# Fitting a nanobody loop to a DUF192 domain

An arginine sits between an aspartate and a glutamate on a loop of this target, a DUF192 domain-containing protein from an Actinomycetota bacterium. Beside that charged loop lie strands rich in hydrophobic side chains.

Target sequence: MRVDHQVQPSVGVRASGRLRFSVTAPHCQGQLRLMVLDREGRVQHRMPLDPRGVRTPLQLTGFPRGEVFLVCAFCEDELVWSAPVLAG

Starting nanobody: QVQLQESGGGLVQAGGSLRLSCAASGGTFSSYNAAWFRQAPGKAREFAAGISGDGGSTDYEDSVKGRFTISRDNAKNTMYLQMNSLKPEDTAVYYCAASRIEGSFYRAIKRISRYWGKGTQVTVSS

Here is the predicted structure of the unmutated complex.
Amino acid sequence: MRVDHQVQPSVGVRASGRLRFSVTAPHCQGQLRLMVLDREGRVQHRMPLDPRGVRTPLQLTGFPRGEVFLVCAFCEDELVWSAPVLAG
Amino acid sequence: QVQLQESGGGLVQAGGSLRLSCAASGGTFSSYNAAWFRQAPGKAREFAAGISGDGGSTDYEDSVKGRFTISRDNAKNTMYLQMNSLKPEDTAVYYCAASRIEGSFYRAIKRISRYWGKGTQVTVSS
């Protein structure tokens, strides 16, 4: 199943790139959250992650093609998974 | 989990040099990207320099580029910051931080790491 999430780009720029990834984090006994960061450490997107969505392919839209973003998963406040993802 | 301890801070005259160390224990430091952050009085903690786990990639905040050099010795589980041509505006508490993140996202360590040293004071007099 494909899950599409739209992220608004910066003002005046239309970004058509997508981040495609699967979170492979270990079991979380609490709230699971995603955070997407750029290379400057600026947060581009936050979302809750349904535990049933772990290991399911995810797709976030609205990112500039050719740029790499850090996708992080937190269990409560603990980083449990991360990956660099190229927008394509 | 890794534990971090900074050392090497002190008082130095403008134009002088200091070398900070960040000793890591409780884990394999080479699997962590690491960075130095600094906090001047009344200001937010800001990125100074970062380095990849294998030491092959580095990045610097613009105001320290050319004057500061980050390095690491993974055999000693230690990261260093060589600070040359010090200026009064370099006065701050310097913190080391580390995270098991992939890629060259050193600035992101501030937002995502829970592993920080307690800091070492650097004071640069006029």

Residues are numbered sequentially along each chain, with no antibody scheme. Binding was never measured: every structure and outcome here was computed. The nanobody met the target through its CDR3 loop, and each mutant was built on, and compared with, the best design so far.

## The charged loops and the strands between them

The first mutation, p.Arg107Thr, replaced a binder arginine that lay against the target's Glu40 and formed a salt bridge with it. For this mutant, predicted binding deteriorated sharply. No reliable pose emerged, perhaps because threonine is too short and lacks the charge to pair with Glu40.

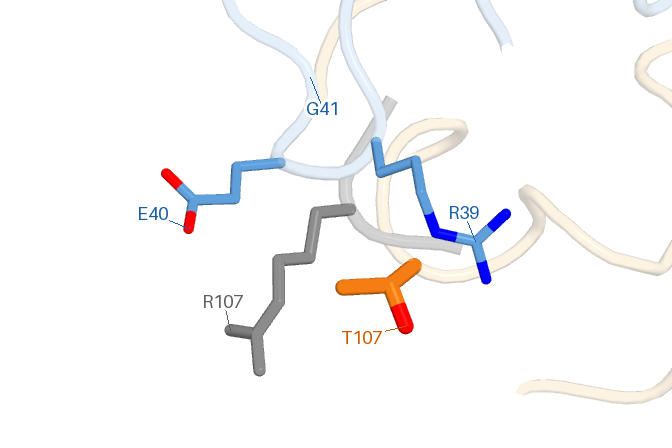
The p.Arg107Thr site by target Arg39, Glu40 and Gly41, with the old side chain gray, the new one orange and the target blue. Here and below, any dashes link polar atoms that lie close in one sampled model; a bond that most other predictions lack is treated as absent in the text.

Next, p.Arg107His came with p.Tyr115Glu, which removed a tyrosine hydrogen-bonded to the target's Glu78. Carrying both, the binder was expected to attach far less firmly. His107 touched Glu40 without a salt bridge, Glu115 found no stable partner, and the binder's Arg114 lost its bridge to Glu78. Both mutations made the binder less positive near acidic residues, so either could have been responsible.

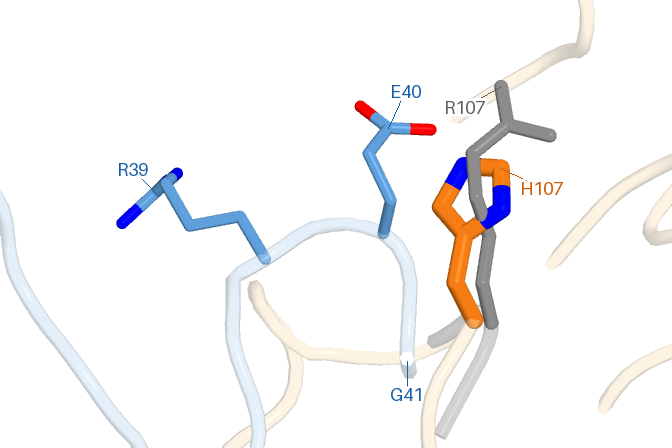
The p.Arg107His mutation beside target Arg39, Glu40 and Gly41.

Another mutant combined p.Gly53Ser, p.Ser104Gly and p.Ile112Tyr. Gly53 had no steady contact, Ser104 grazed the target's Arg39, and Ile112 rested on its Cys72 and Phe74. The model classed this set as strongly affinity-lowering. Ser53 stayed free, Gly104 made a backbone hydrogen bond to Arg39, and Tyr112 lay against Met35, Leu37 and Phe74. Despite new contacts with the target's Leu79 and Ser82, the Tyr115 bond to Glu78 vanished, suggesting a shifted loop.

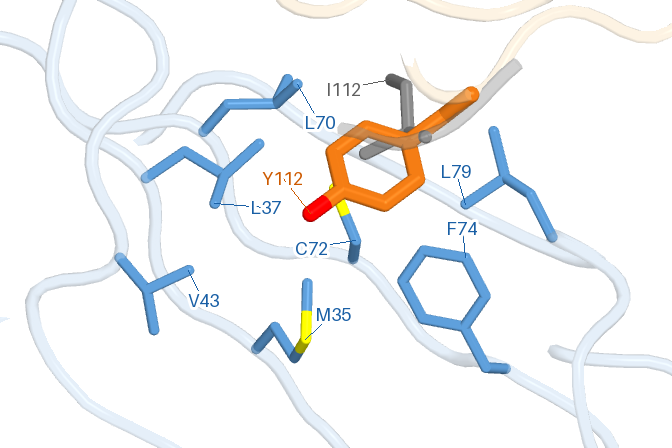
The p.Ile112Tyr mutation among target Met35, Leu37, Cys72 and Phe74.

Then p.Ile112Tyr was tried alone, at the same spot over Cys72 and Phe74. Modelled binding again deteriorated greatly, this time without a dependable pose. The tyrosine was thus enough to cause a large loss, probably because its ring was too bulky for this hydrophobic patch.

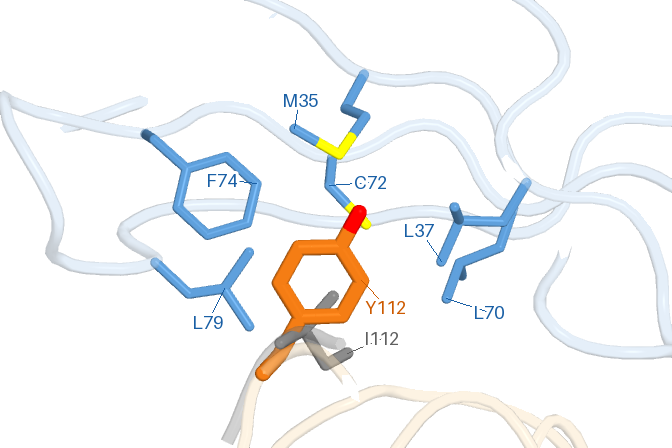
The single p.Ile112Tyr mutation near target Leu37, Cys72 and Phe74.

The mutation p.Arg114His replaced an arginine that touched the target's Asp77 and Glu78 and formed a salt bridge with the latter. With it, the binder was predicted to hold much less firmly. His114 only brushed the target's Leu79, and Tyr115 lost its hydrogen bond. A short, mostly neutral ring seemed a poor partner for this acidic pair.

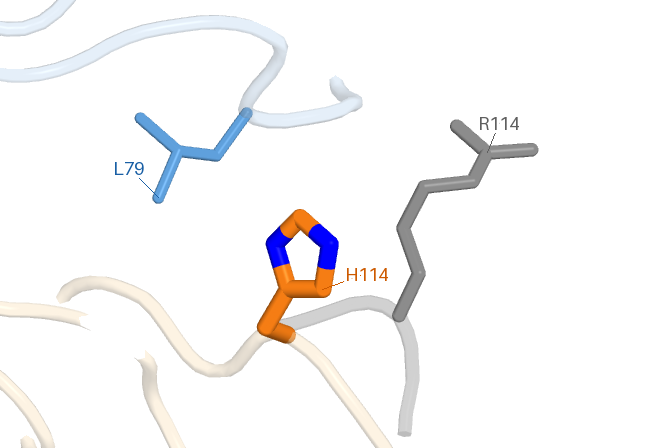
The p.Arg114His mutation near target Leu79, with the old binder laid onto the new pose.

## The hydrophobic face

The trio p.Ile101Phe, p.Glu102Tyr and p.Lys110Leu altered residues that touched the target's Leu70, its Pro84 and nothing steadily, respectively. It was computed to be strongly affinity-lowering. The model could not place the binder with confidence; adjacent new rings may have crowded the strands, but no single mutation could be blamed.

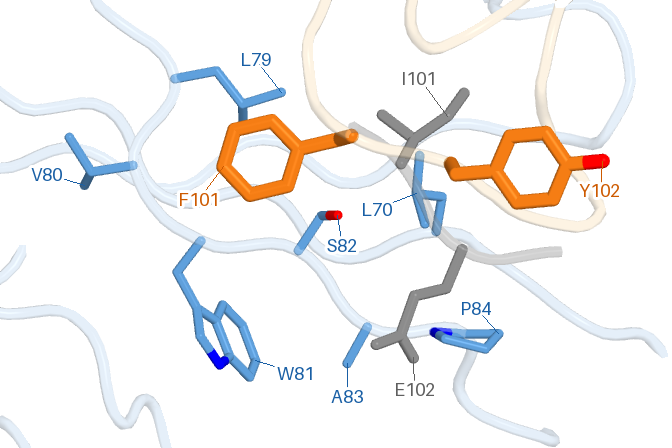
The p.Ile101Phe and p.Glu102Tyr mutations near target Leu70, Ser82 and Pro84.

Tyrosines arrived together in p.Phe105Tyr, p.Ala108Tyr and p.Arg111Tyr. Phe105 had nestled against the target's Asp38, Arg39, Val68, Phe69 and Leu70, while Ala108 skimmed Leu37, Gly41 and Leu70. Arg111 had touched Val43, close to the target's like-charged Arg46. Predicted binding fell steeply, with no trustworthy pose. The added bulk, especially in place of alanine, may not have fitted.

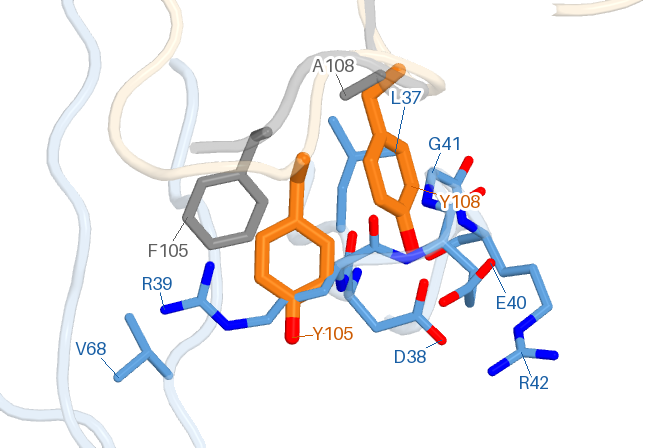
The p.Phe105Tyr and p.Ala108Tyr mutations near target Leu37, Arg39 and Val68, with the mutant laid onto the earlier pose.

The mutation p.Arg111Lys changed only that arginine by Val43 and Arg46. Carrying it, the binder was expected to attach more firmly, and it became the best design so far. Lys111 lay against both Leu37 and Val43, with no close approach to Arg46. Less repulsion and better hydrophobic packing were plausible reasons.

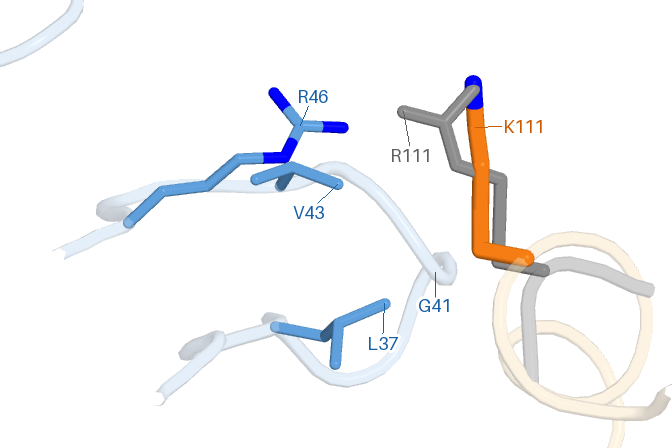
The p.Arg111Lys mutation beside target Leu37, Val43 and Arg46.

Next came p.Ile112Val with p.Arg114Lys. In this background, Ile112 touched the target's Leu37, Cys72, Phe74 and Leu79, while Arg114 touched Asp77 and bridged to Glu78. The pair was predicted to be affinity-enhancing, and both mutations were kept. Val112 retained Leu37 and Phe74, Lys114 formed salt bridges with both Asp77 and Glu78, and the binder's Ala108 settled onto Leu37. Better charge pairing or a closer fit could explain the gain, but neither mutation was tested alone.

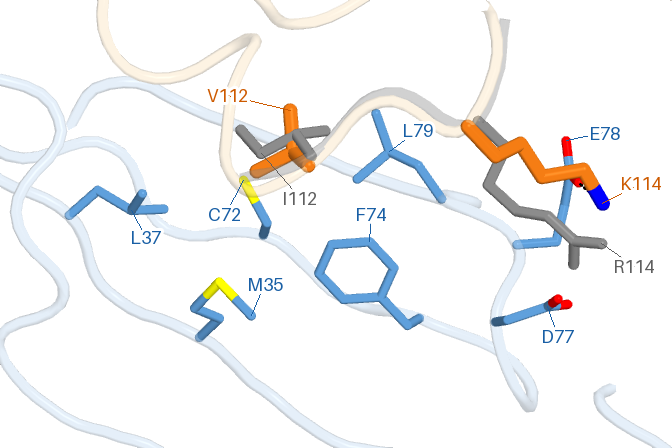
The p.Ile112Val and p.Arg114Lys mutations near target Leu37, Phe74, Asp77 and Glu78.

In the mutant with p.Ser31Thr, p.Tyr106Phe and p.Lys111Pro, only the lysine had held steady contacts, with Leu37 and Val43. Modelled binding persisted essentially unchanged, and the mutations were not kept. Thr31 and Phe106 stayed off the target, Pro111 preserved the lysine's contacts, and Val112 reached Leu79. Position 111 apparently needed hydrocarbon packing more than a charge.

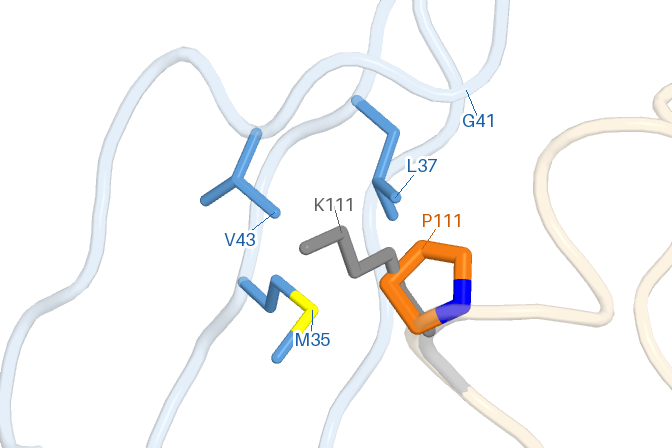
The p.Lys111Pro mutation beside target Leu37 and Val43.

The pair p.Val112Asp and p.Tyr115Lys replaced the valine on Leu37 and Phe74 and the tyrosine bonded to Glu78. This binder was predicted to attach far less firmly. No convincing pose was found. Burying aspartate against hydrophobic residues is usually costly, though losing the tyrosine may also have mattered.

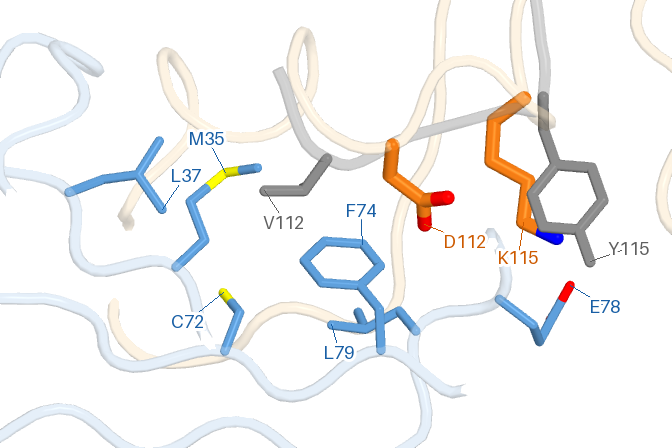
The p.Val112Asp and p.Tyr115Lys mutations near target Leu37, Phe74 and Glu78, with the mutant laid onto the earlier pose.

## Around Ser82, Arg39 and the acidic edges

The mutation p.Glu102Gln changed a glutamate that now touched the target's Ser82 and Ala83, with a backbone hydrogen bond to Ser82. It was computed to be affinity-preserving and was set aside. Gln102 lost Ala83 but kept its packing and bond with Ser82, as might be expected when the backbone does the bonding.

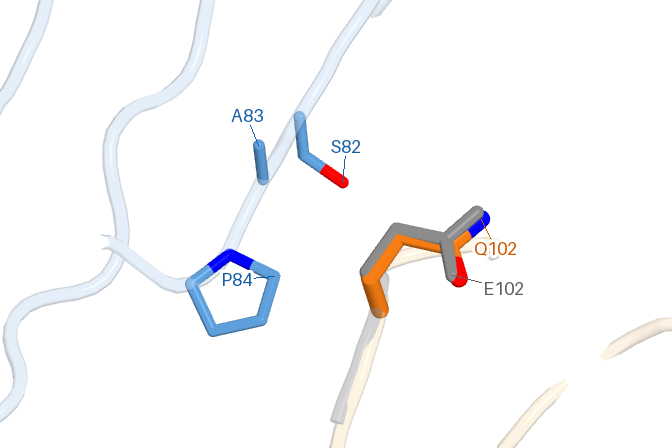
The p.Glu102Gln mutation beside target Ser82, Ala83 and Pro84.

Then p.Glu102Gln returned with p.Ser104Asp and p.Lys110Glu, at positions that had no steady target contact. For this mutant, predicted binding improved, and all three mutations were carried forward. Gln102 behaved as before, Glu110 remained free, and Asp104 formed a salt bridge with the target's Arg39. That bridge was the likeliest explanation, although its effect was not separated from that of Glu110.

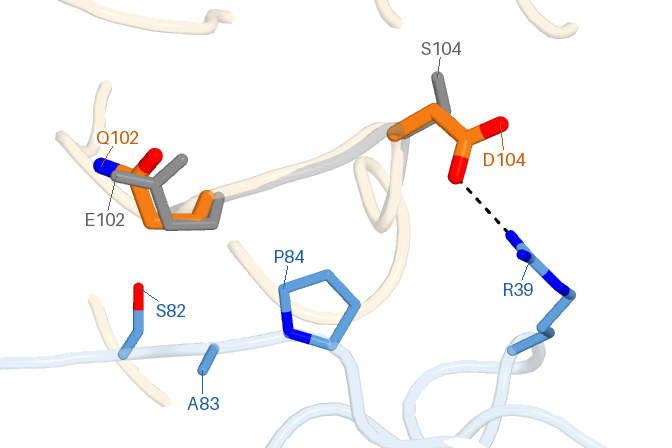
The p.Glu102Gln and p.Ser104Asp mutations near target Arg39 and Ser82.

The combination of p.Arg100Ser and p.Phe105Lys replaced an arginine that grazed the target's Leu79 and Ser82, and the ring lodged between Arg39 and Leu70. The binder was expected to hold much less firmly. Its placement became uncertain, plausibly because lysine put a positive charge beside Arg39 on a partly hydrophobic surface.

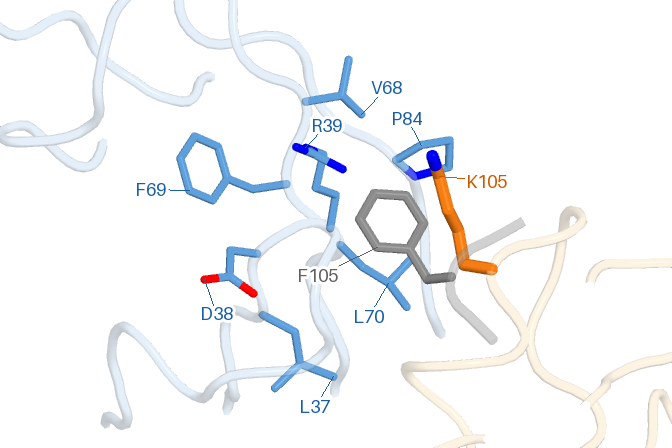
The p.Phe105Lys mutation among target Asp38, Arg39, Val68 and Leu70.

With p.Lys114Tyr and p.Tyr115Ile, both binder residues engaging Asp77 and Glu78 were exchanged. The model rated this mutant affinity-lowering. Tyr114 merely skimmed the acids and Ile115 made no lasting contact. Gln102 gained Ala83, which seemed poor compensation for the lost salt bridges and hydrogen bond.

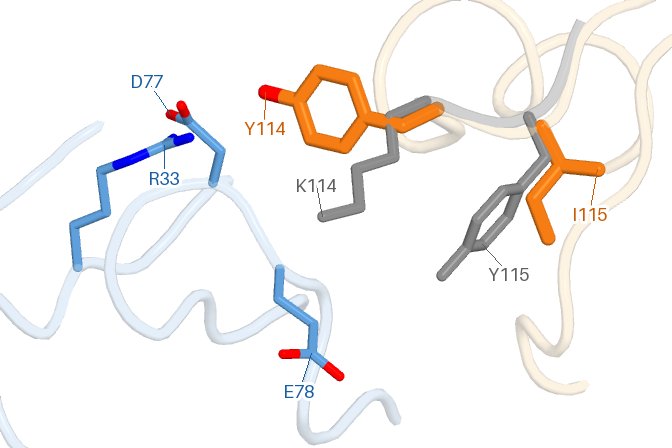
The p.Lys114Tyr and p.Tyr115Ile mutations near target Asp77 and Glu78.

The mutations p.Ile101Leu and p.Phe105Val changed the isoleucine on Leu70 and the ring spanning Asp38, Arg39 and Val68 to Leu70. Computed binding deteriorated severely. Leu101 kept Leu70 and added Leu79, but Val105 touched only Arg39. The salt bridges of Asp104 and Arg107 disappeared, as did the packing of Ala108, suggesting that the ring had braced this stretch of CDR3.

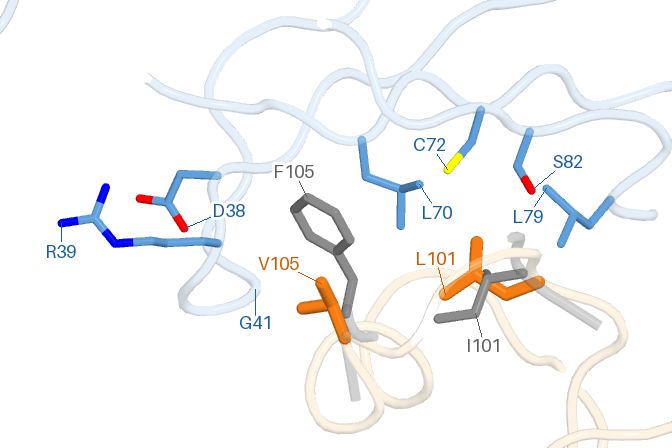
The p.Phe105Val and p.Ile101Leu mutations near target Arg39, Leu70 and Leu79.

The mutation p.Arg107Leu revisited the arginine paired with Glu40. Carrying it, the binder was predicted to attach less firmly. Leu107 still lay against Glu40 but could form no salt bridge. Together with the threonine and histidine mutants, this pointed to a need for positive charge.

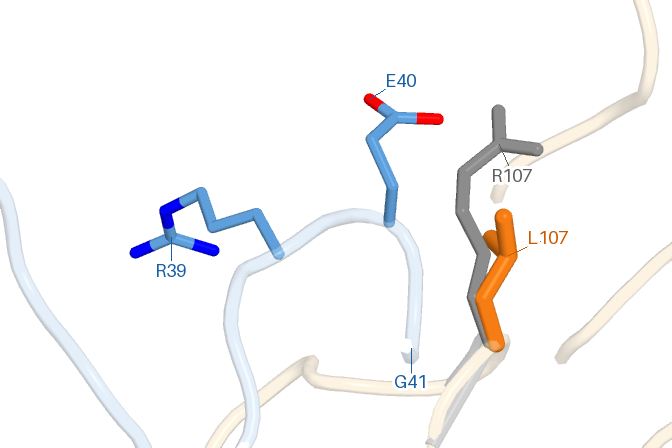
The p.Arg107Leu mutation beside target Arg39, Glu40 and Gly41.

## What this target wants

The best design overall carried p.Glu102Gln, p.Ser104Asp, p.Lys110Glu, p.Arg111Lys, p.Ile112Val and p.Arg114Lys. It was predicted to bind far better than the starting nanobody, with a confidently modelled interface.

Final nanobody: QVQLQESGGGLVQAGGSLRLSCAASGGTFSSYNAAWFRQAPGKAREFAAGISGDGGSTDYEDSVKGRFTISRDNAKNTMYLQMNSLKPEDTAVYYCAASRIQGDFYRAIEKVSKYWGKGTQVTVSS

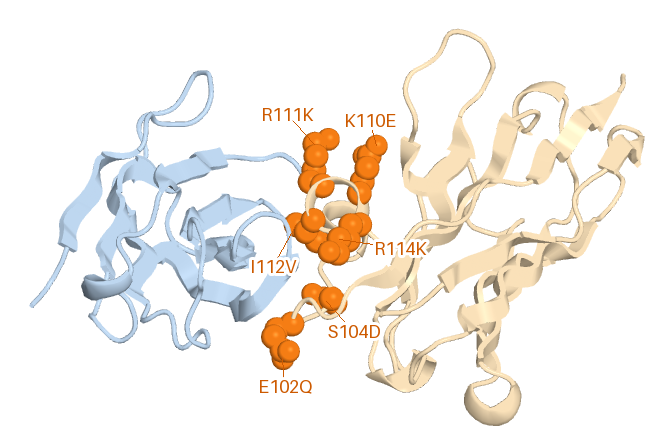
The final complex, with the target pale blue, the binder pale orange and side chains that differ from the start as orange spheres.

The predictions favored a hydrophobic center with matched charges around it. In the center, they favored Phe105 against the target's Arg39 loop and Val68 to Leu70, although that position was only ever changed alongside others. Around it sat compact side chains: Ile101 on Leu70, Ala108 on Leu37, and Val112 on Leu37 and Phe74. Lysine or proline at 111 packed against Leu37 and Val43.

At the edges, they favored binder Asp104 facing Arg39, Arg107 facing Glu40, and Lys114 facing Asp77 and Glu78, with Tyr115 hydrogen-bonded to Glu78. Position 102 bonded to Ser82 through its backbone and accepted glutamate or glutamine.

The things to avoid, by these predictions, were extra aromatic bulk over the strands, notably at 112, charges at 105 or 112, a small residue at 105, an arginine near the target's Arg46, and loss of the positive charge at 107 or 114.